Nanobody variants against an archaeal 2-hydroxyacyl-CoA dehydratase

A tryptophan projecting from a helix, with two valines on the turns before it, marked the site on the target, a 2-hydroxyacyl-CoA dehydratase from Archaea. All structures and binding effects described here were computed, and experiments might show something different.

Target sequence: MAERLLPSDDPVAEQVLEWTIQRDSQDVRQLMRWLERSDGRKDRMTLLARANDLIEEIHHAMRRLDELR

Starting nanobody: ELQLVESGGGLVQAGGSLTVSCAASGRTISIYTMGWSRQAPGKERELVAVILSSGSTNYADTVKGRFTISRDNAKNTLYLQMNSLKPEDTAMYYCAALDFSEEVKVYWGQGTQVTVSG

Folding the sequences together gives this model.
């Protein structure tokens, strides 16, 4: 059974969003380190595309946190 | 609509191991951030572990090194492997899926009871 909790009454949702931001930020840092060491266009574009996806997820999570708070 | 059903709970001795599962239907779980939370009697619900759509994970300090969250996208199932169980791990364990693409929406299962006897 699925159940939706009110955002202000669900500290679990806030913590998931915080953990998402923290982990995605760490992953972006690592992707940038790999990008610096890469030497092929295909590999560079793949790493960059992945970093862009993570940055977008961070942005969404931050907006959702603002709405909860 | 996404539905989540937990299973695999039970009674286990301290120091033992147990795997709980969360079978999902209605939608694929690969796009969600998935997690496990737990609630012991008289306590607030506590986040235990999450797995992001990327596959990256995070854990509460109280379970790090003992619990492993994983996801099998082909079976549309989330798992929590619990090792080195302690009496304080006794709780109802809930599966959760989070969608925050527009507004936060959390899907919860009904829970599965894990009891660790010492």
């Amino acid at each position: 059974m699925a159940e939706r909790l009110l955002p202000s009454d669900d500290p679990v949702a806030e913590q998931v969003l915080e953990w998402t931001i923290q982990r995605d930020s760490q992953d972006v840092r690592q992707l940038m380190r790999w990008l610096e060491r890469s030497d092929g266009r295909k590999d560079r574009m793949t790493l960059l595309a992945r970093a862009n996806d993570l940055i977008e997820e961070i942005h969404h999570a931050m907006r959702r946190l603002d709405e909860l708070r | 609509e996404l539905q989540l059903v937990e299973s695999g709970g039970g009674l286990v001795q301290a120091g033992g191991s147990l795997t709980v599962s969360c079978a999902a239907s209605g939608r694929t779980i690969s796009i969600y951030t998935m997690g496990w939370s737990r609630q012991a009697p008289g306590k607030e619900r506590e986040l235990v572990a999450v797995i992001l759509s990327s596959g990256s994970t995070n854990y509460a300090d109280t379970v790090k090194g003992r619990f492993t969250i994983s996801r099998d996208n082909a079976k549309n199932t989330l798992y929590l492997q619990m090792n080195s169980l302690k009496p304080e791990d006794t709780a109802m364990y809930y599966c959760a899926a989070l969608d925050f693409s527009e507004e936060v929406k959390v899907y919860w299962g009904q829970g599965t009871q894990v009891t660790v006897s010492g």

In the starting model, binder L47, V50 and N58 gathered around that tryptophan, target W19. CDR3 placed L98 against target A13 and V16, and F100 between target L17 and a second helix bearing H60 and R64. Each trial mutated the best design so far, called the reference, and was compared with it.

Trial 1, V50→E in CDR2, ranked worse. The valine had rested against target V16 and W19, whereas the variant could not be placed reliably on the target. Burying a charge on this nonpolar patch was probably costly.

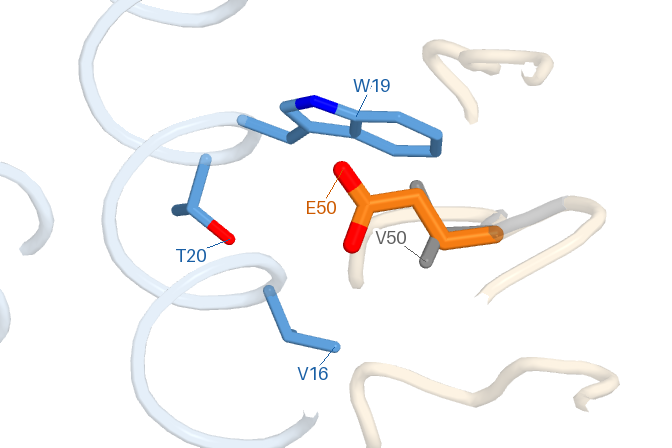
V50→E laid onto the reference pose near target V16, W19 and T20, with the old side chain gray, the new one orange and target residues blue. Each close-up shows one of several predicted models, with close polar atoms joined by dashes; a bond that most other predictions lack is treated as absent in the text.

Trial 2, L98→F in CDR3, was predicted to strengthen binding and became the reference. The phenylalanine kept the leucine's contacts with target A13 and V16 and also reached V12, while binder V106 gained contact with target D9. The larger ring seemed to cover the hydrophobic helix face more fully.

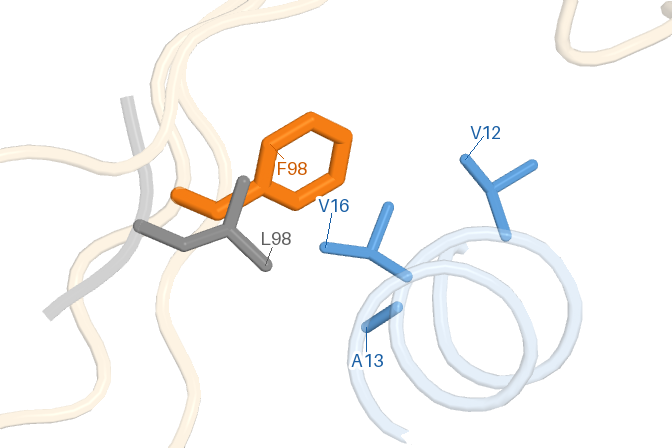
L98→F beside target V12, A13 and V16.

In trial 3, V106→M had a negative predicted effect. This CDR3 residue traded target D9 for L6. Although binder L52 gained target R23, binder F98 lost target A13, and hydrogen bonds from binder E102 and W108 to target R64 and D9 disappeared. The longer side chain may have unsettled its neighbors.

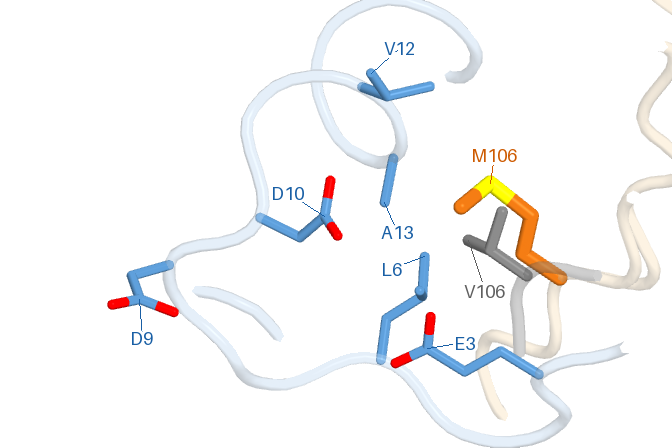
V106→M with nearby target residues, including L6, D9 and A13.

Trial 4 introduced F100→I, which ranked worse. The phenylalanine had touched target V16, L17 and R64, with backbone hydrogen bonds to H60 and R64. Isoleucine kept only the L17 contact and the H60 bond, and contacts with target A13 and D9 were lost elsewhere. It was probably too small to span both helices.

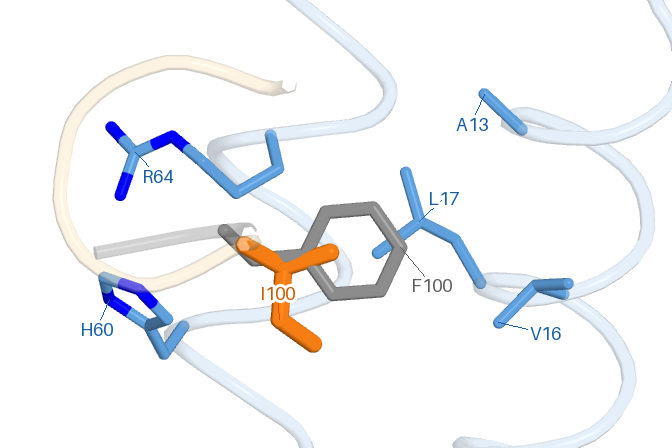
F100→I among target V16, L17, H60 and R64.

F98→I, in trial 5, was predicted to weaken binding. Isoleucine still reached target V12, A13 and V16, but the nanobody shifted, losing the packing of its L52 and S56 against target T20 and R23 and the hydrogen bond from its F100 to target H60. A branched side chain apparently met the same partners at the expense of the wider fit.

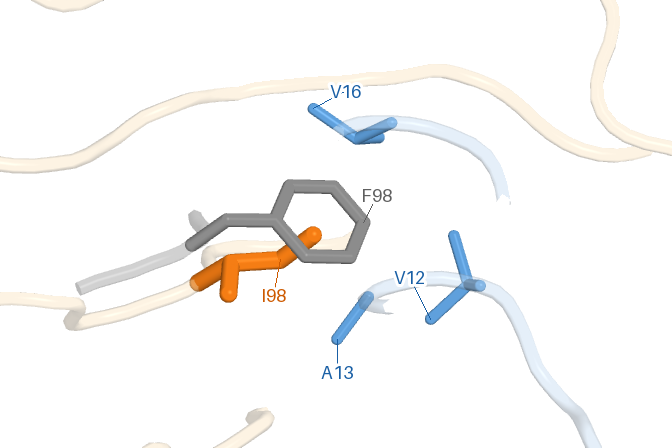
F98→I beside target V12, A13 and V16.

Trial 6 combined V50→F with S56→Y and ranked far worse. Binder V50 had contacted target V16 and W19, and binder S56 had lain against target R23 while hydrogen bonding to D27. No dependable complex emerged for the variant. Crowding by the added rings was plausible, but their effects could not be separated.

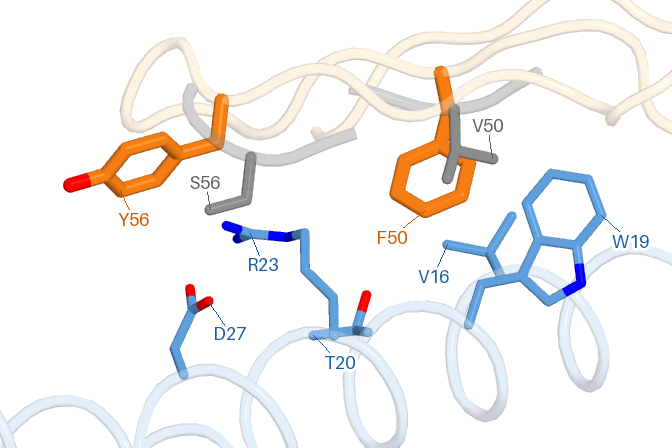
V50→F and S56→Y with target V16, W19, R23 and D27.

For trial 7, Y59→V with F98→D, the predicted effect was strongly negative, and the binding geometry was uncertain. Binder Y59 had only grazed target W19, whereas F98 had covered target V12, A13 and V16. A carboxylate on that nonpolar surface was the likelier cause, though neither mutation was tested alone.

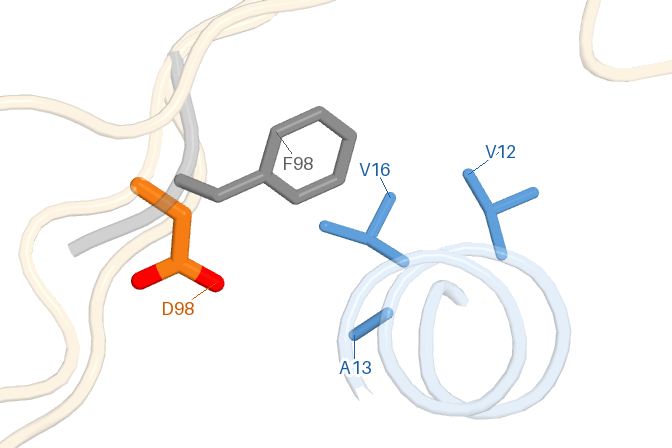
F98→D laid onto the reference pose near target V12, A13 and V16.

Trial 8, N58→V in CDR2, ranked better and was carried forward. The asparagine had touched target W19 and hydrogen bonded to its backbone. Valine gave up that bond but packed against both W19 and R23, and binder L52 also gained target R23. Nonpolar contact with the indole and the arginine's aliphatic stem appeared to outweigh the lost bond.

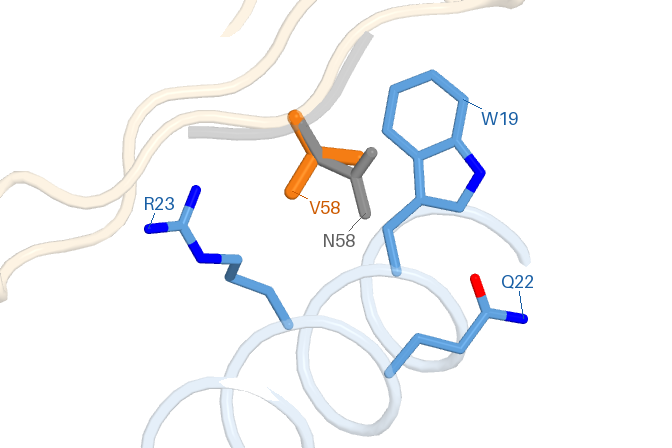
N58→V next to target W19, Q22 and R23.

In trial 9, L52→W and F100→T together were predicted to weaken binding greatly. Binder L52 had sat against target T20 and R23, and F100 had bridged the two helices; the variant had no trustworthy placement. Excess bulk at 52, loss of the ring at 100, or both could have been responsible.

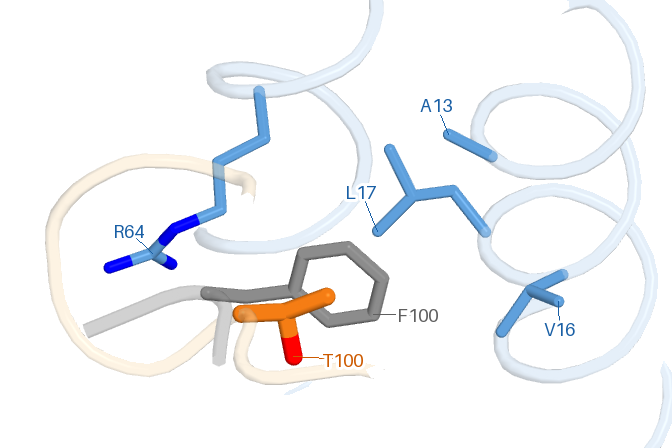
F100→T with target A13, V16, L17 and R64.

Trial 10 paired F98→Y with E103→Q and ranked about the same, so the reference stood. Tyrosine kept target V16 but lost V12, while residue 103 stayed at the fringe near target R64. Elsewhere, contacts with target P7, P11 and V12 appeared as others with L5, D9 and L68 vanished, perhaps balancing out.

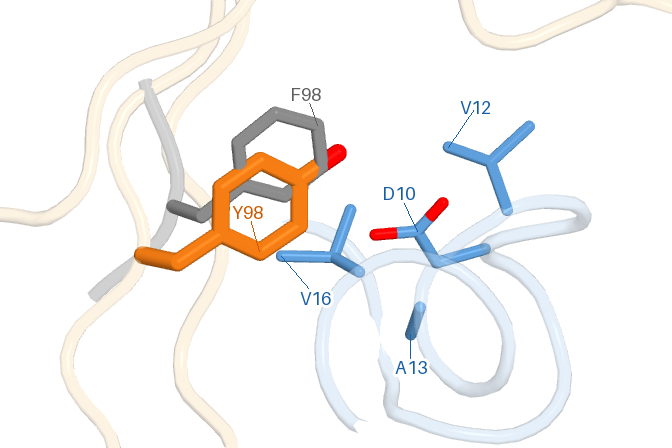
F98→Y near target D10, V12, A13 and V16.

The predicted effect of I31→S in trial 11 was neutral, and the mutation was not kept. Neither side chain at this CDR1 position made lasting contact with the target, which probably explained the indifference.

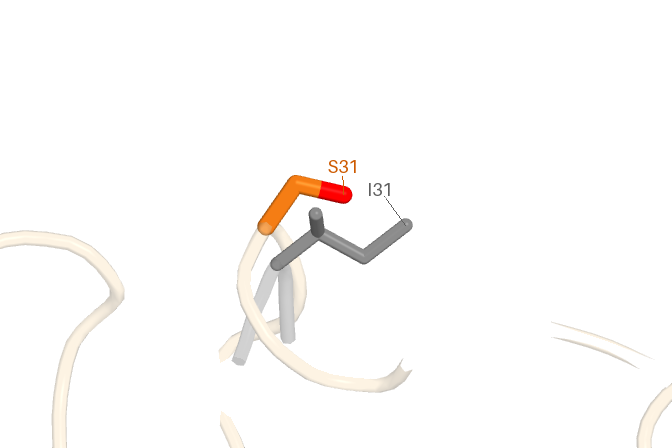
I31→S, with no target residue near enough to draw.

Trial 12, S54→F in CDR2, left the ranking essentially unchanged and was not adopted. Serine had just brushed target R50, whereas phenylalanine lay against R50, D53, L54 and E57 and formed a backbone hydrogen bond with R50. This largely charged surface may have offered a ring little reward.

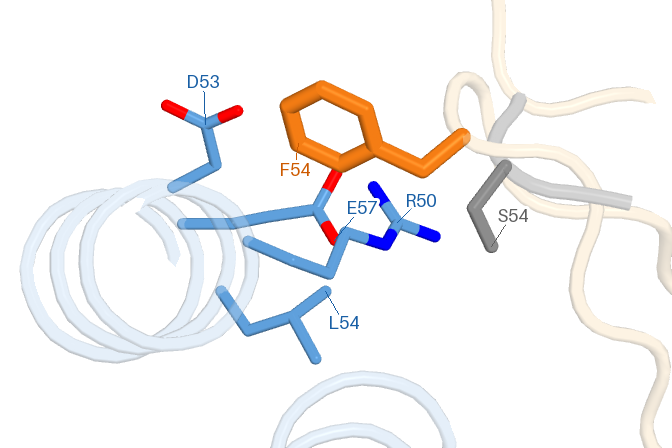
S54→F beside target R50, D53, L54 and E57.

In trial 13, S53→L with Y59→V had a positive predicted effect, and both entered the reference. Before and after, these CDR2 positions only skimmed target E57 and W19, respectively, although binder V50 gained contact with target V16. The contacts did little to explain the gain, and neither mutation could be credited alone. Tolerance of V59 here did point further toward F98→D as the problem in trial 7.

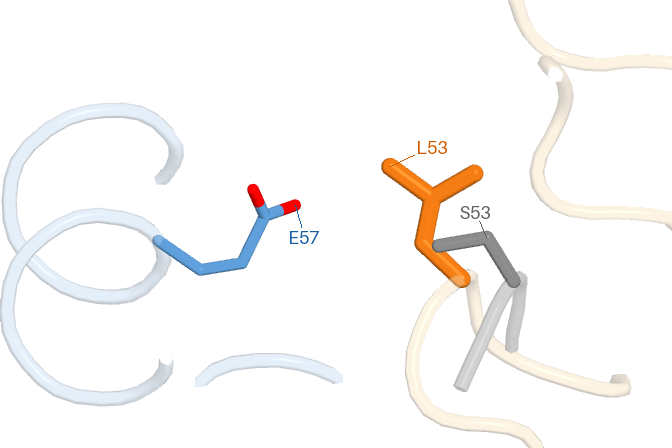
S53→L near target E57.

Trial 14, S54→R, ranked worse. The serine had made only glancing contact with target D24, D27 and L54, while arginine leaned on target D53 and formed a salt bridge with E57. These gains did not explain the decline; the cost of desolvating and ordering a long charged side chain was one possibility.

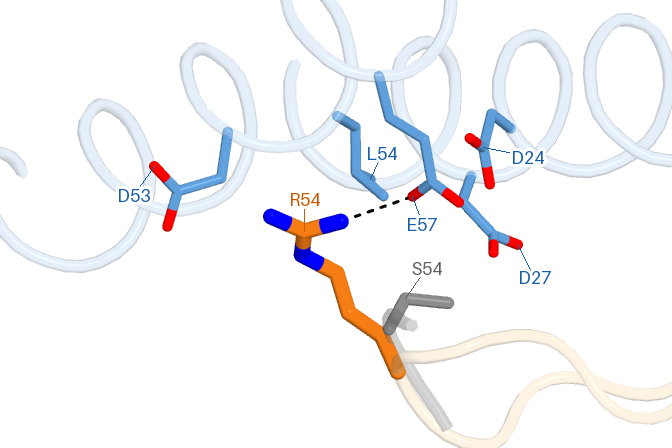
S54→R among target D24, D27, D53, L54 and E57.

With L53→R in trial 15, predicted binding hardly changed, and leucine was retained. A marginal contact with target E57 became a salt bridge, which perhaps only repaid the interactions both charges had made with water.

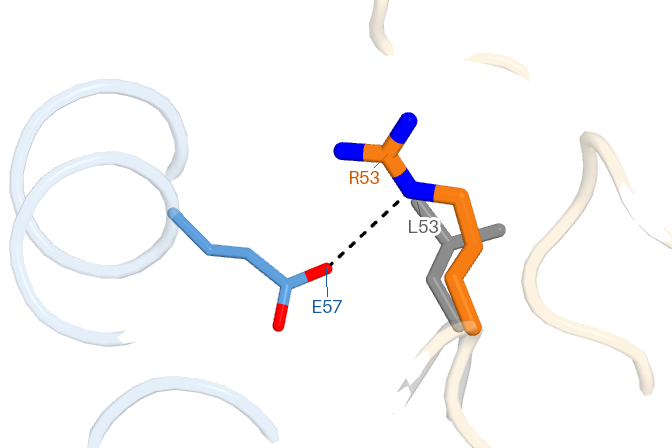
L53→R with target E57.

Trial 16, F98→T with E103→Y, ranked far worse and gave no reliable bound arrangement. Binder F98 had covered target V12, A13 and V16, whereas E103 had scarcely reached target R64 and E67. Replacing the ring with a small polar group was the more plausible cause, although the tyrosine could have contributed.

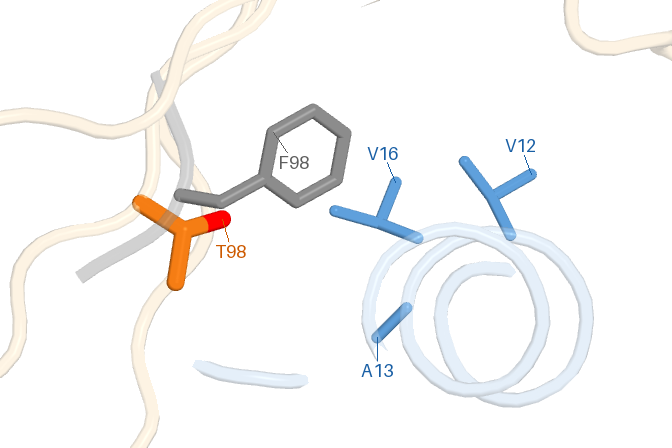
F98→T laid onto the reference pose near target V12, A13 and V16.

The best design overall was that of trial 13, which carried S53→L, N58→V, Y59→V and L98→F and ranked far better than the start, with a confidently modelled interface.

Final nanobody: ELQLVESGGGLVQAGGSLTVSCAASGRTISIYTMGWSRQAPGKERELVAVILLSGSTVVADTVKGRFTISRDNAKNTLYLQMNSLKPEDTAMYYCAAFDFSEEVKVYWGQGTQVTVSG

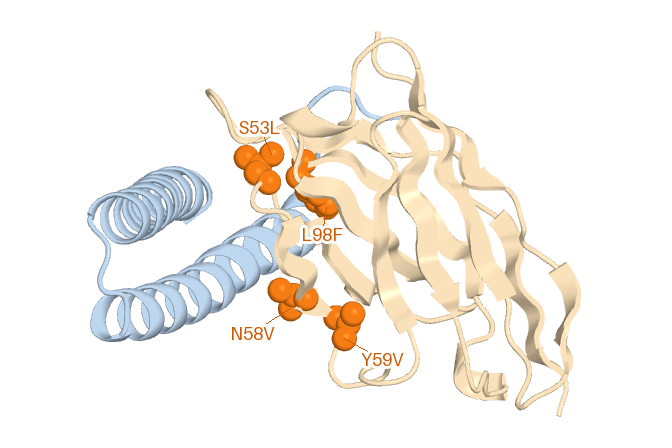
The final complex, with the target pale blue, the binder pale orange and side chains differing from the start as orange spheres.

The predictions favored a binder that covered the target's hydrophobic strip of V12, A13, V16, L17 and W19. In CDR3 they favored aromatic rings, with phenylalanine at 98 over the helix face and at 100 bridging to target H60 and R64. Around target W19 and R23 they favored modest aliphatic side chains, namely binder L47, V50, L52 and V58, with binder S56 and W108 hydrogen bonding to target D27 and D9 at either end. They disfavored charge at binder position 50, smaller side chains at 98 or 100, methionine at 106 and, on the evidence of paired mutations only, large rings at 50, 52 or 56. Salt bridges from binder 53 or 54 to target E57 brought no predicted benefit, and arginine at 54 was better avoided.